The binder, an antibody Fv, covers a largely nonpolar patch of helices and adjoining loops on a phage protein from an unclassified Hydrogenobaculum. All structures and binding outcomes here are computed, and no measurement backs them.

Target sequence: MEKLELPKDIKDKILATCVNKVLCLEAMKYVYLVKKDDGTLDVAEEFDNIDYHALWFVVLSVVNKARRLLRGESIEDI

Starting design: VH: QVQLVQSGAEVKKPGASVKVSCKASGYSFTDYVISWVRQAPGQGLEWMGVIWSSGTTFYAQKLQGRVTMTTDTSTSTAYMELRSLRSDDTAVYYCARTVFQLFSVWGQGTTVTVSS VL: DIQMTQSPSSLSASVGDRVTITCRASEDIDMLLSWYQQKPGKAPKLLIYAADKLQTGVPSRFSGSGSGTDFTLTISSLQPEDFATYYCQQYNNETTFGQGTKLEIK

Backbone model:
Amino acid sequence: MEKLELPKDIKDKILATCVNKVLCLEAMKYVYLVKKDDGTLDVAEEFDNIDYHALWFVVLSVVNKARRLLRGESIEDI
Amino acid sequence: QVQLVQSGAEVKKPGASVKVSCKASGYSFTDYVISWVRQAPGQGLEWMGVIWSSGTTFYAQKLQGRVTMTTDTSTSTAYMELRSLRSDDTAVYYCARTVFQLFSVWGQGTTVTVSS
Amino acid sequence: DIQMTQSPSSLSASVGDRVTITCRASEDIDMLLSWYQQKPGKAPKLLIYAADKLQTGVPSRFSGSGSGTDFTLTISSLQPEDFATYYCQQYNNETTFGQGTKLEIK
Repeated sequence: MEKLELPKDIKDKILATCVNKVLCLEAMKYVYLVKKDDGTLDVAEEFDNIDYHALWFVVLSVVNKARRLLRGESIEDI
Repeated sequence: QVQLVQSGAEVKKPGASVKVSCKASGYSFTDYVISWVRQAPGQGLEWMGVIWSSGTTFYAQKLQGRVTMTTDTSTSTAYMELRSLRSDDTAVYYCARTVFQLFSVWGQGTTVTVSS
Repeated sequence: DIQMTQSPSSLSASVGDRVTITCRASEDIDMLLSWYQQKPGKAPKLLIYAADKLQTGVPSRFSGSGSGTDFTLTISSLQPEDFATYYCQQYNNETTFGQGTKLEIK
């Protein structure tokens, strides 16, 4: 599966919905798109910070926002 | 060993500006972000803002318009400039290496005194 | 802006005592709370992150608990080096700190 960086427009939409924009921007470092063999896109993460692995749920929150946007949900809903 | 070393103490008059430096060593400067936190005498901690090595910044809302944070990646140094100083800006100014708003490594602090 | 209120503002305790310090957030901050220790003339030191996770190198007598709005730092058996000021920090929104709790020797 091919790893793709989140598009800038998706990043901007996610950031606009975040309560803590700093956490959000840091978390996006670990989030990417995966192009499946059937050509569909999914969202994945690769959180590898071993010192603070317990903060993985912050990264998952960004993953969920990205998935909802890819499904066509509006900024107001995520 | 990860270390942040800050510039020395400053004495300023109201209306002046101050620029504090924070030199990083012992890690890849471009992989982490630097926050600035200040502490007035006998008071608690106040977050001022954060900067990425790319130059991206977020400033505390109450300091918008008066603070500028920059980096120089060639010297692994972060800078914080506070303008239009007032007596209530008297504080110890810390830089801290930040991961998810966790301040795990701190500089030694820089005392800035603003007096007329 | 999320306000963090610590209780008590100060307390006196003896070596070997069990000490509890609380922190209350003005709104729900999930588990995005940290605790710091600061000794006079020194930078703060991170003790606890994500409400209950012990930072590397911090003694196990320190523990944290809570979620939402009410959080607790506990020191199970005070040591001489634990007399300091303690701060909570929320990072669910723009970071704010509690006003501090000064822990003094009795």

Residues are numbered sequentially along each chain, not by an antibody scheme. Binder residues are marked VH or VL, and all others belong to the target. VH covers the helical stretch from Lys21 to Tyr30, VL reaches Val19, Asn20, Ala54 and Phe57, and both meet at Tyr52. Each trial makes one mutation in the working design, the best so far.

## Trial 1: VH position 102

Changing VH leucine 102 to tyrosine, in CDR-H3, is predicted to destabilize the complex severely. The leucine lies against Tyr52 and Leu55, whereas the variant cannot be placed on the target with confidence. The site may be closely fitted to leucine and unable to accept a longer, rigid ring. Leucine stays.

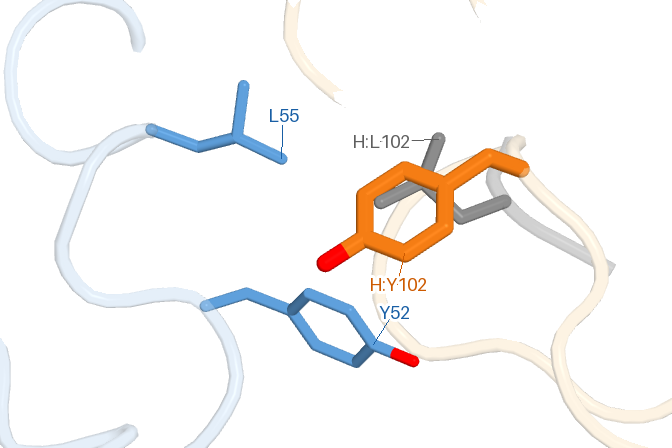
VH leucine 102 (gray) to tyrosine (orange), overlaid on the earlier pose, with target Tyr52 and Leu55 in blue. Only one of the repeated predictions is pictured each time, with dashes for its possible hydrogen bonds; the discussion ignores those that don't recur across predictions.

## Trial 2: VH position 101

With VH glutamine 101 to lysine, predicted affinity falls sharply. This CDR-H3 glutamine rests on Val22 and Leu23, and the lysine variant has no reliable binding mode. A neutral amide is probably easier to bury against these nonpolar residues than a charge, so glutamine remains.

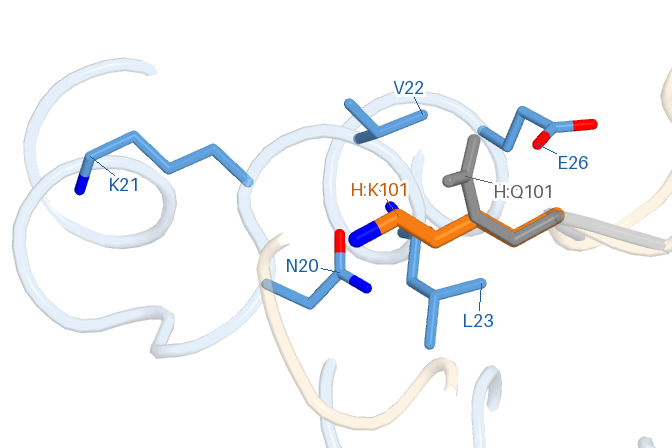
VH glutamine 101 to lysine, overlaid on the earlier pose near Asn20, Val22, Leu23 and Glu26.

## Trial 3: VH position 104

VH serine 104 to phenylalanine comes out far behind in the prediction and is dropped. The serine, in CDR-H3, only grazes Tyr52, and the variant's placement is uncertain. Light contact need not mean spare room: the ring may crowd its neighbors or reshape the loop.

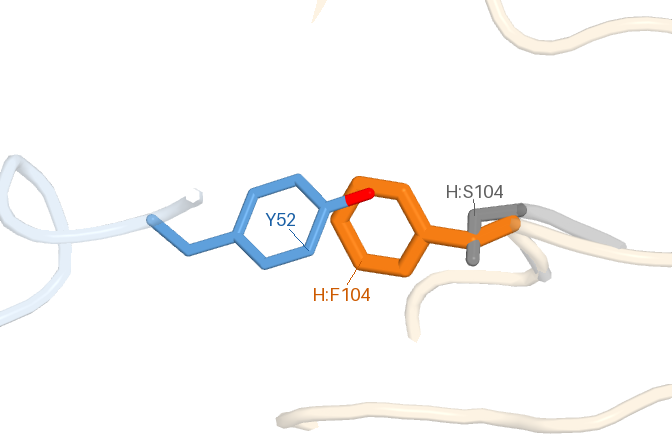
VH serine 104 to phenylalanine, overlaid on the earlier pose beside Tyr52.

## Trial 4: VH position 99

Mutating VH valine 99 to methionine leaves predicted binding about the same. In this CDR-H3 position, valine touches Tyr52, while the longer methionine touches both Tyr52 and Asn49. Reaching a polar loop residue with a nonpolar side chain apparently adds little, and valine is retained.

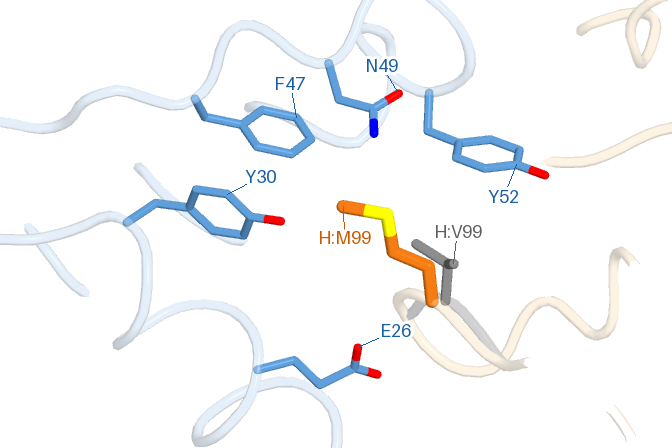
VH valine 99 to methionine, with Glu26, Tyr30, Phe47, Asn49 and Tyr52.

## Trial 5: VH position 102

VH leucine 102 to glutamine is predicted to weaken binding greatly. Leucine's contacts with Tyr52 and Leu55 give way to a complex with no dependable arrangement. Since glutamine is similar in size but polar, the site seems to need nonpolar character as well as fit. The mutation is discarded.

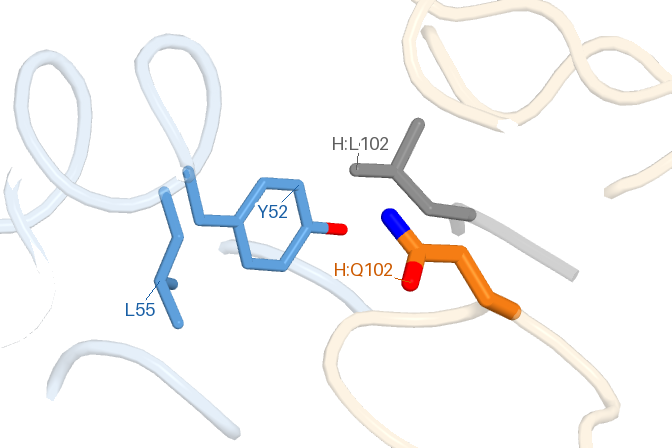
VH leucine 102 to glutamine, with Tyr52 and Leu55.

## Trial 6: VL position 53

Predicted affinity holds steady when VL lysine 53, in CDR-L2, changes to tyrosine. Both side chains touch Ala54, and the ring finds no new partner. Such different residues performing alike suggests a tolerant position. The working design keeps lysine.

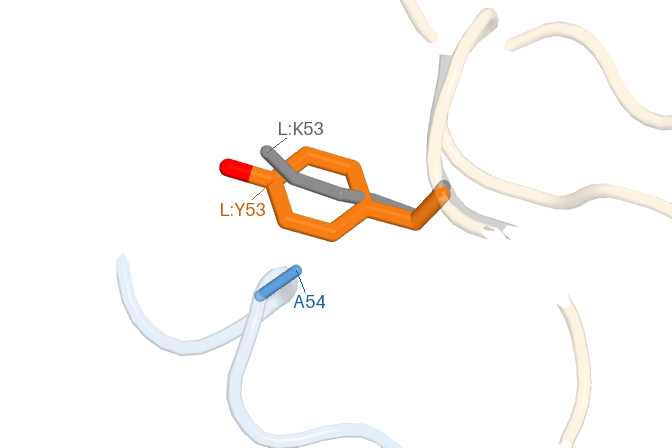
VL lysine 53 to tyrosine, beside Ala54.

## Trial 7: VL position 92

VL asparagine 92 to aspartate, in CDR-L3, is predicted to destabilize the complex and is set aside. Either residue just brushes Val19 and Asn20, so the contacts do not explain the loss. One possibility is that a charge is unwelcome beside the nonpolar Val19.

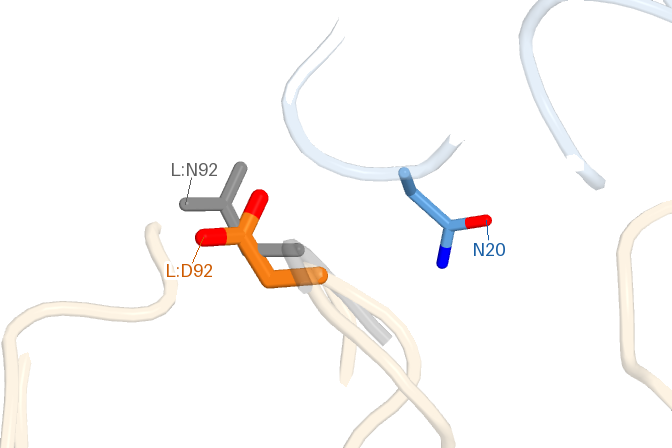
VL asparagine 92 to aspartate, near Asn20.

## Trial 8: VL position 49

Predicted affinity falls with VL tyrosine 49 to isoleucine. This framework tyrosine lies against Tyr52 and hydrogen bonds to the backbone of Asp51. Isoleucine keeps the first contact but cannot make the bond, and VL Gln55 also loses its hydrogen bond and packing with Tyr52.

Elsewhere, VH Phe100 reaches Val58, VH Gln101 hydrogen bonds to Asn20, and VH Ser104 hydrogen bonds to Tyr52. These gains apparently do not make up for the losses, so tyrosine stays.

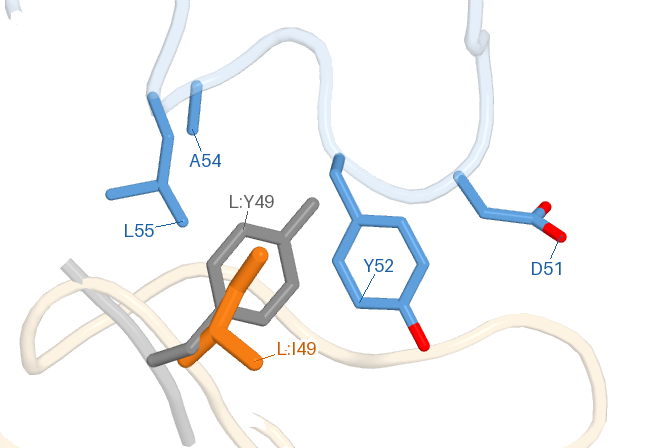
VL tyrosine 49 to isoleucine, with Asp51, Tyr52, Ala54 and Leu55.

## Trial 9: VH position 52

VH tryptophan 52 to phenylalanine, in CDR-H2, is predicted to strengthen binding. The smaller ring covers the same residues, Val22, Leu25 and Glu26, and VH Thr56 now meets Leu25 too. Less bulk may let the loop settle closer to the helix. VH Phe52 joins the working design.

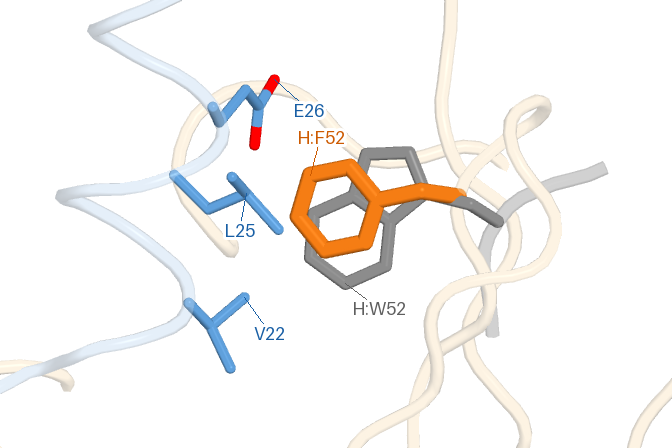
VH tryptophan 52 to phenylalanine, with Val22, Leu25 and Glu26.

## Trial 10: VH position 102

Changing VH leucine 102 to glycine comes out far behind in the prediction. No side chain remains to meet Tyr52 and Leu55, and the variant's position on the target is unresolved. Glycine probably leaves a cavity and loosens CDR-H3. Leucine is kept, having outperformed larger, more polar and smaller replacements.

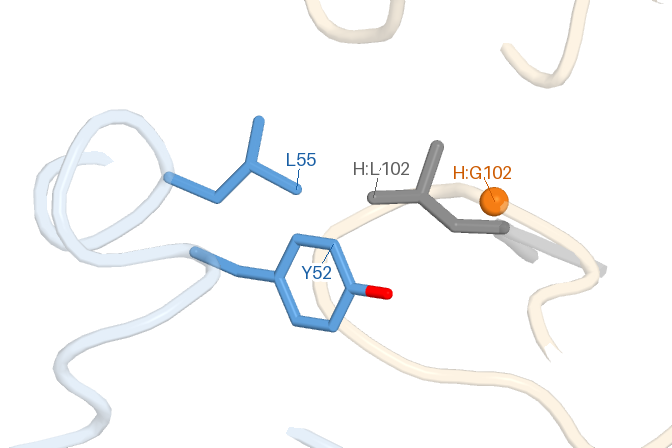
VH leucine 102 to glycine, overlaid on the earlier pose with Tyr52 and Leu55.

## Trial 11: VL position 92

With VL asparagine 92 to tyrosine, predicted affinity rises. Asparagine only skims Val19 and Asn20, but tyrosine makes real contact with Val19. Together with the aspartate result, this suggests that the spot rewards a broad, uncharged surface that can cover the valine. VL Tyr92 is carried forward alongside VH Phe52.

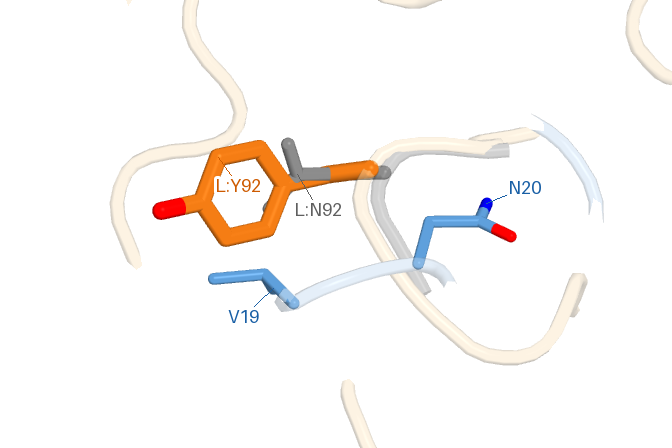
VL asparagine 92 to tyrosine, with Val19 and Asn20.

## Trial 12: VH position 100

VH phenylalanine 100 to lysine is predicted to weaken binding drastically. In the working design, this CDR-H3 ring sits among Leu23, Glu26, Ala27, Tyr30, Phe47, Leu55 and Val59, while its backbone hydrogen bonds to Glu26. The lysine variant yields no trustworthy complex. Even with Glu26 nearby, a slender, charged chain is probably a poor filling for this mostly hydrophobic pocket. Phenylalanine remains.

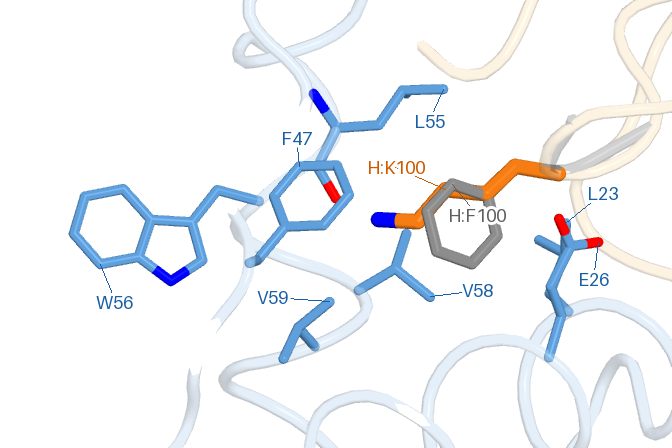
VH phenylalanine 100 to lysine, overlaid on the earlier pose among Leu23, Glu26, Phe47, Leu55 and Val59.

## Trial 13: VL position 93

Predicted affinity drops steeply for VL asparagine 93 to proline, which is not adopted. The asparagine's backbone hydrogen bonds to Asn20, and the variant cannot be docked reliably. Proline lacks a backbone NH and restricts the chain's angles, either of which could disrupt the way CDR-L3 meets the target.

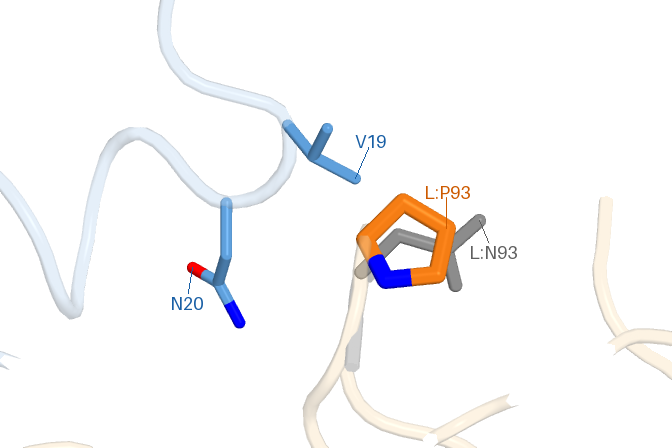
VL asparagine 93 to proline, overlaid on the earlier pose near Val19 and Asn20.

## Trial 14: VL position 91

VL tyrosine 91 to serine, also in CDR-L3, comes out about level in the prediction. Serine loses the ring's contact with Leu23 but keeps the backbone hydrogen bond to Asn20, so the backbone seems to matter more here than the side chain. With nothing gained, tyrosine stays.

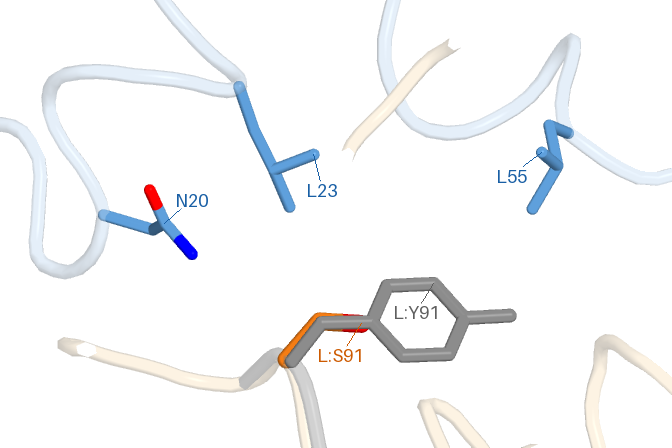
VL tyrosine 91 to serine, with Asn20, Leu23 and Leu55.

## Trial 15: VL position 50

Mutating VL alanine 50 to isoleucine, in CDR-L2, is predicted to stabilize the complex. Alanine scarcely reaches Leu55, whereas isoleucine nestles against Ala54, Leu55 and Phe57, probably filling a nonpolar gap. VL Tyr91 loses touch with Leu23, a contact that the serine trial suggests is dispensable. VL Ile50 enters the working design.

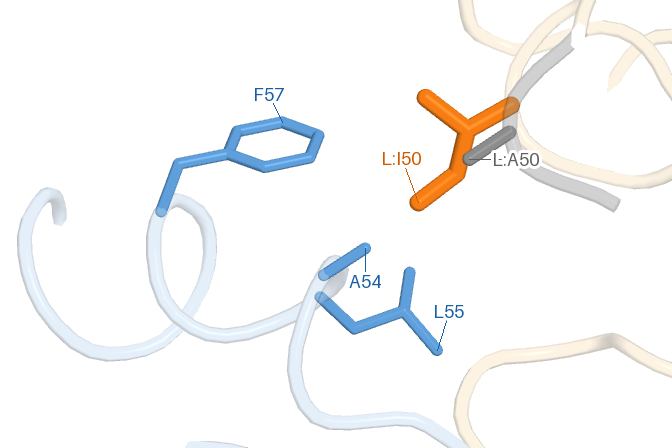
VL alanine 50 to isoleucine, with Ala54, Leu55 and Phe57.

## Trial 16: VL position 32

VL leucine 32 to lysine is predicted to destabilize the complex markedly. This CDR-L1 leucine leans on Phe57, and with lysine no convincing binding mode emerges. A charge on this hydrophobic patch likely costs water contacts that the target cannot replace. Leucine is retained.

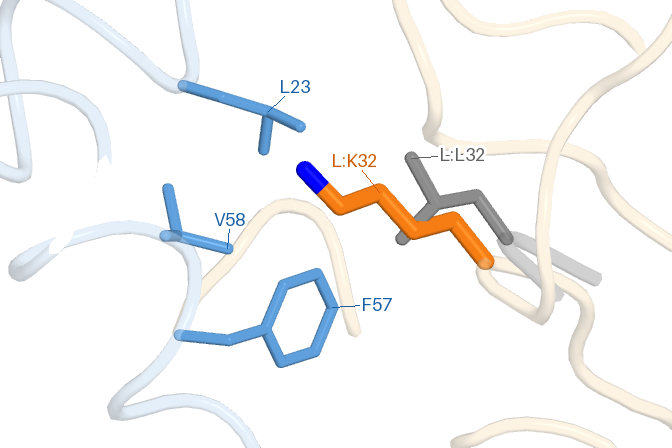
VL leucine 32 to lysine, overlaid on the earlier pose near Leu23, Phe57 and Val58.

## The resulting design

The best design combines VH tryptophan 52 to phenylalanine, VL asparagine 92 to tyrosine and VL alanine 50 to isoleucine. It comes out far ahead of the starting design in the prediction, and its interface is modelled with confidence.

Final design: VH: QVQLVQSGAEVKKPGASVKVSCKASGYSFTDYVISWVRQAPGQGLEWMGVIFSSGTTFYAQKLQGRVTMTTDTSTSTAYMELRSLRSDDTAVYYCARTVFQLFSVWGQGTTVTVSS VL: DIQMTQSPSSLSASVGDRVTITCRASEDIDMLLSWYQQKPGKAPKLLIYIADKLQTGVPSRFSGSGSGTDFTLTISSLQPEDFATYYCQQYYNETTFGQGTKLEIK

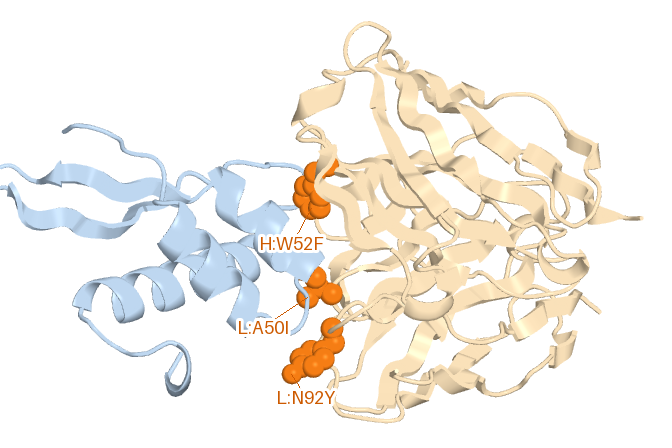
The final complex, with the target in pale blue, the binder in pale orange and the mutated side chains as orange spheres.

## What this target wants

The predictions favor a hydrophobic core supplied by CDR-H3: an aromatic ring at VH 100 in the pocket lined by Leu23, Tyr30, Phe47 and Leu55, and leucine at VH 102 against Tyr52 and Leu55. Around that core, they favor phenylalanine over tryptophan at VH 52, branched nonpolar side chains at VL 32 and VL 50 near Phe57, and tyrosine at VL 92 over Val19.

They also favor keeping the hydrogen bonds from VL Tyr49 to Asp51 and from the CDR-L3 backbone to Asn20. VH 99, VL 53 and VL 91 each tolerate the substitution tried, without predicted benefit.

The changes to avoid, by the same predictions, are lysine at VH 100, VH 101 or VL 32, aspartate at VL 92, proline at VL 93, a bulky ring at VH 104, and a departure from leucine's size or nonpolar character at VH 102.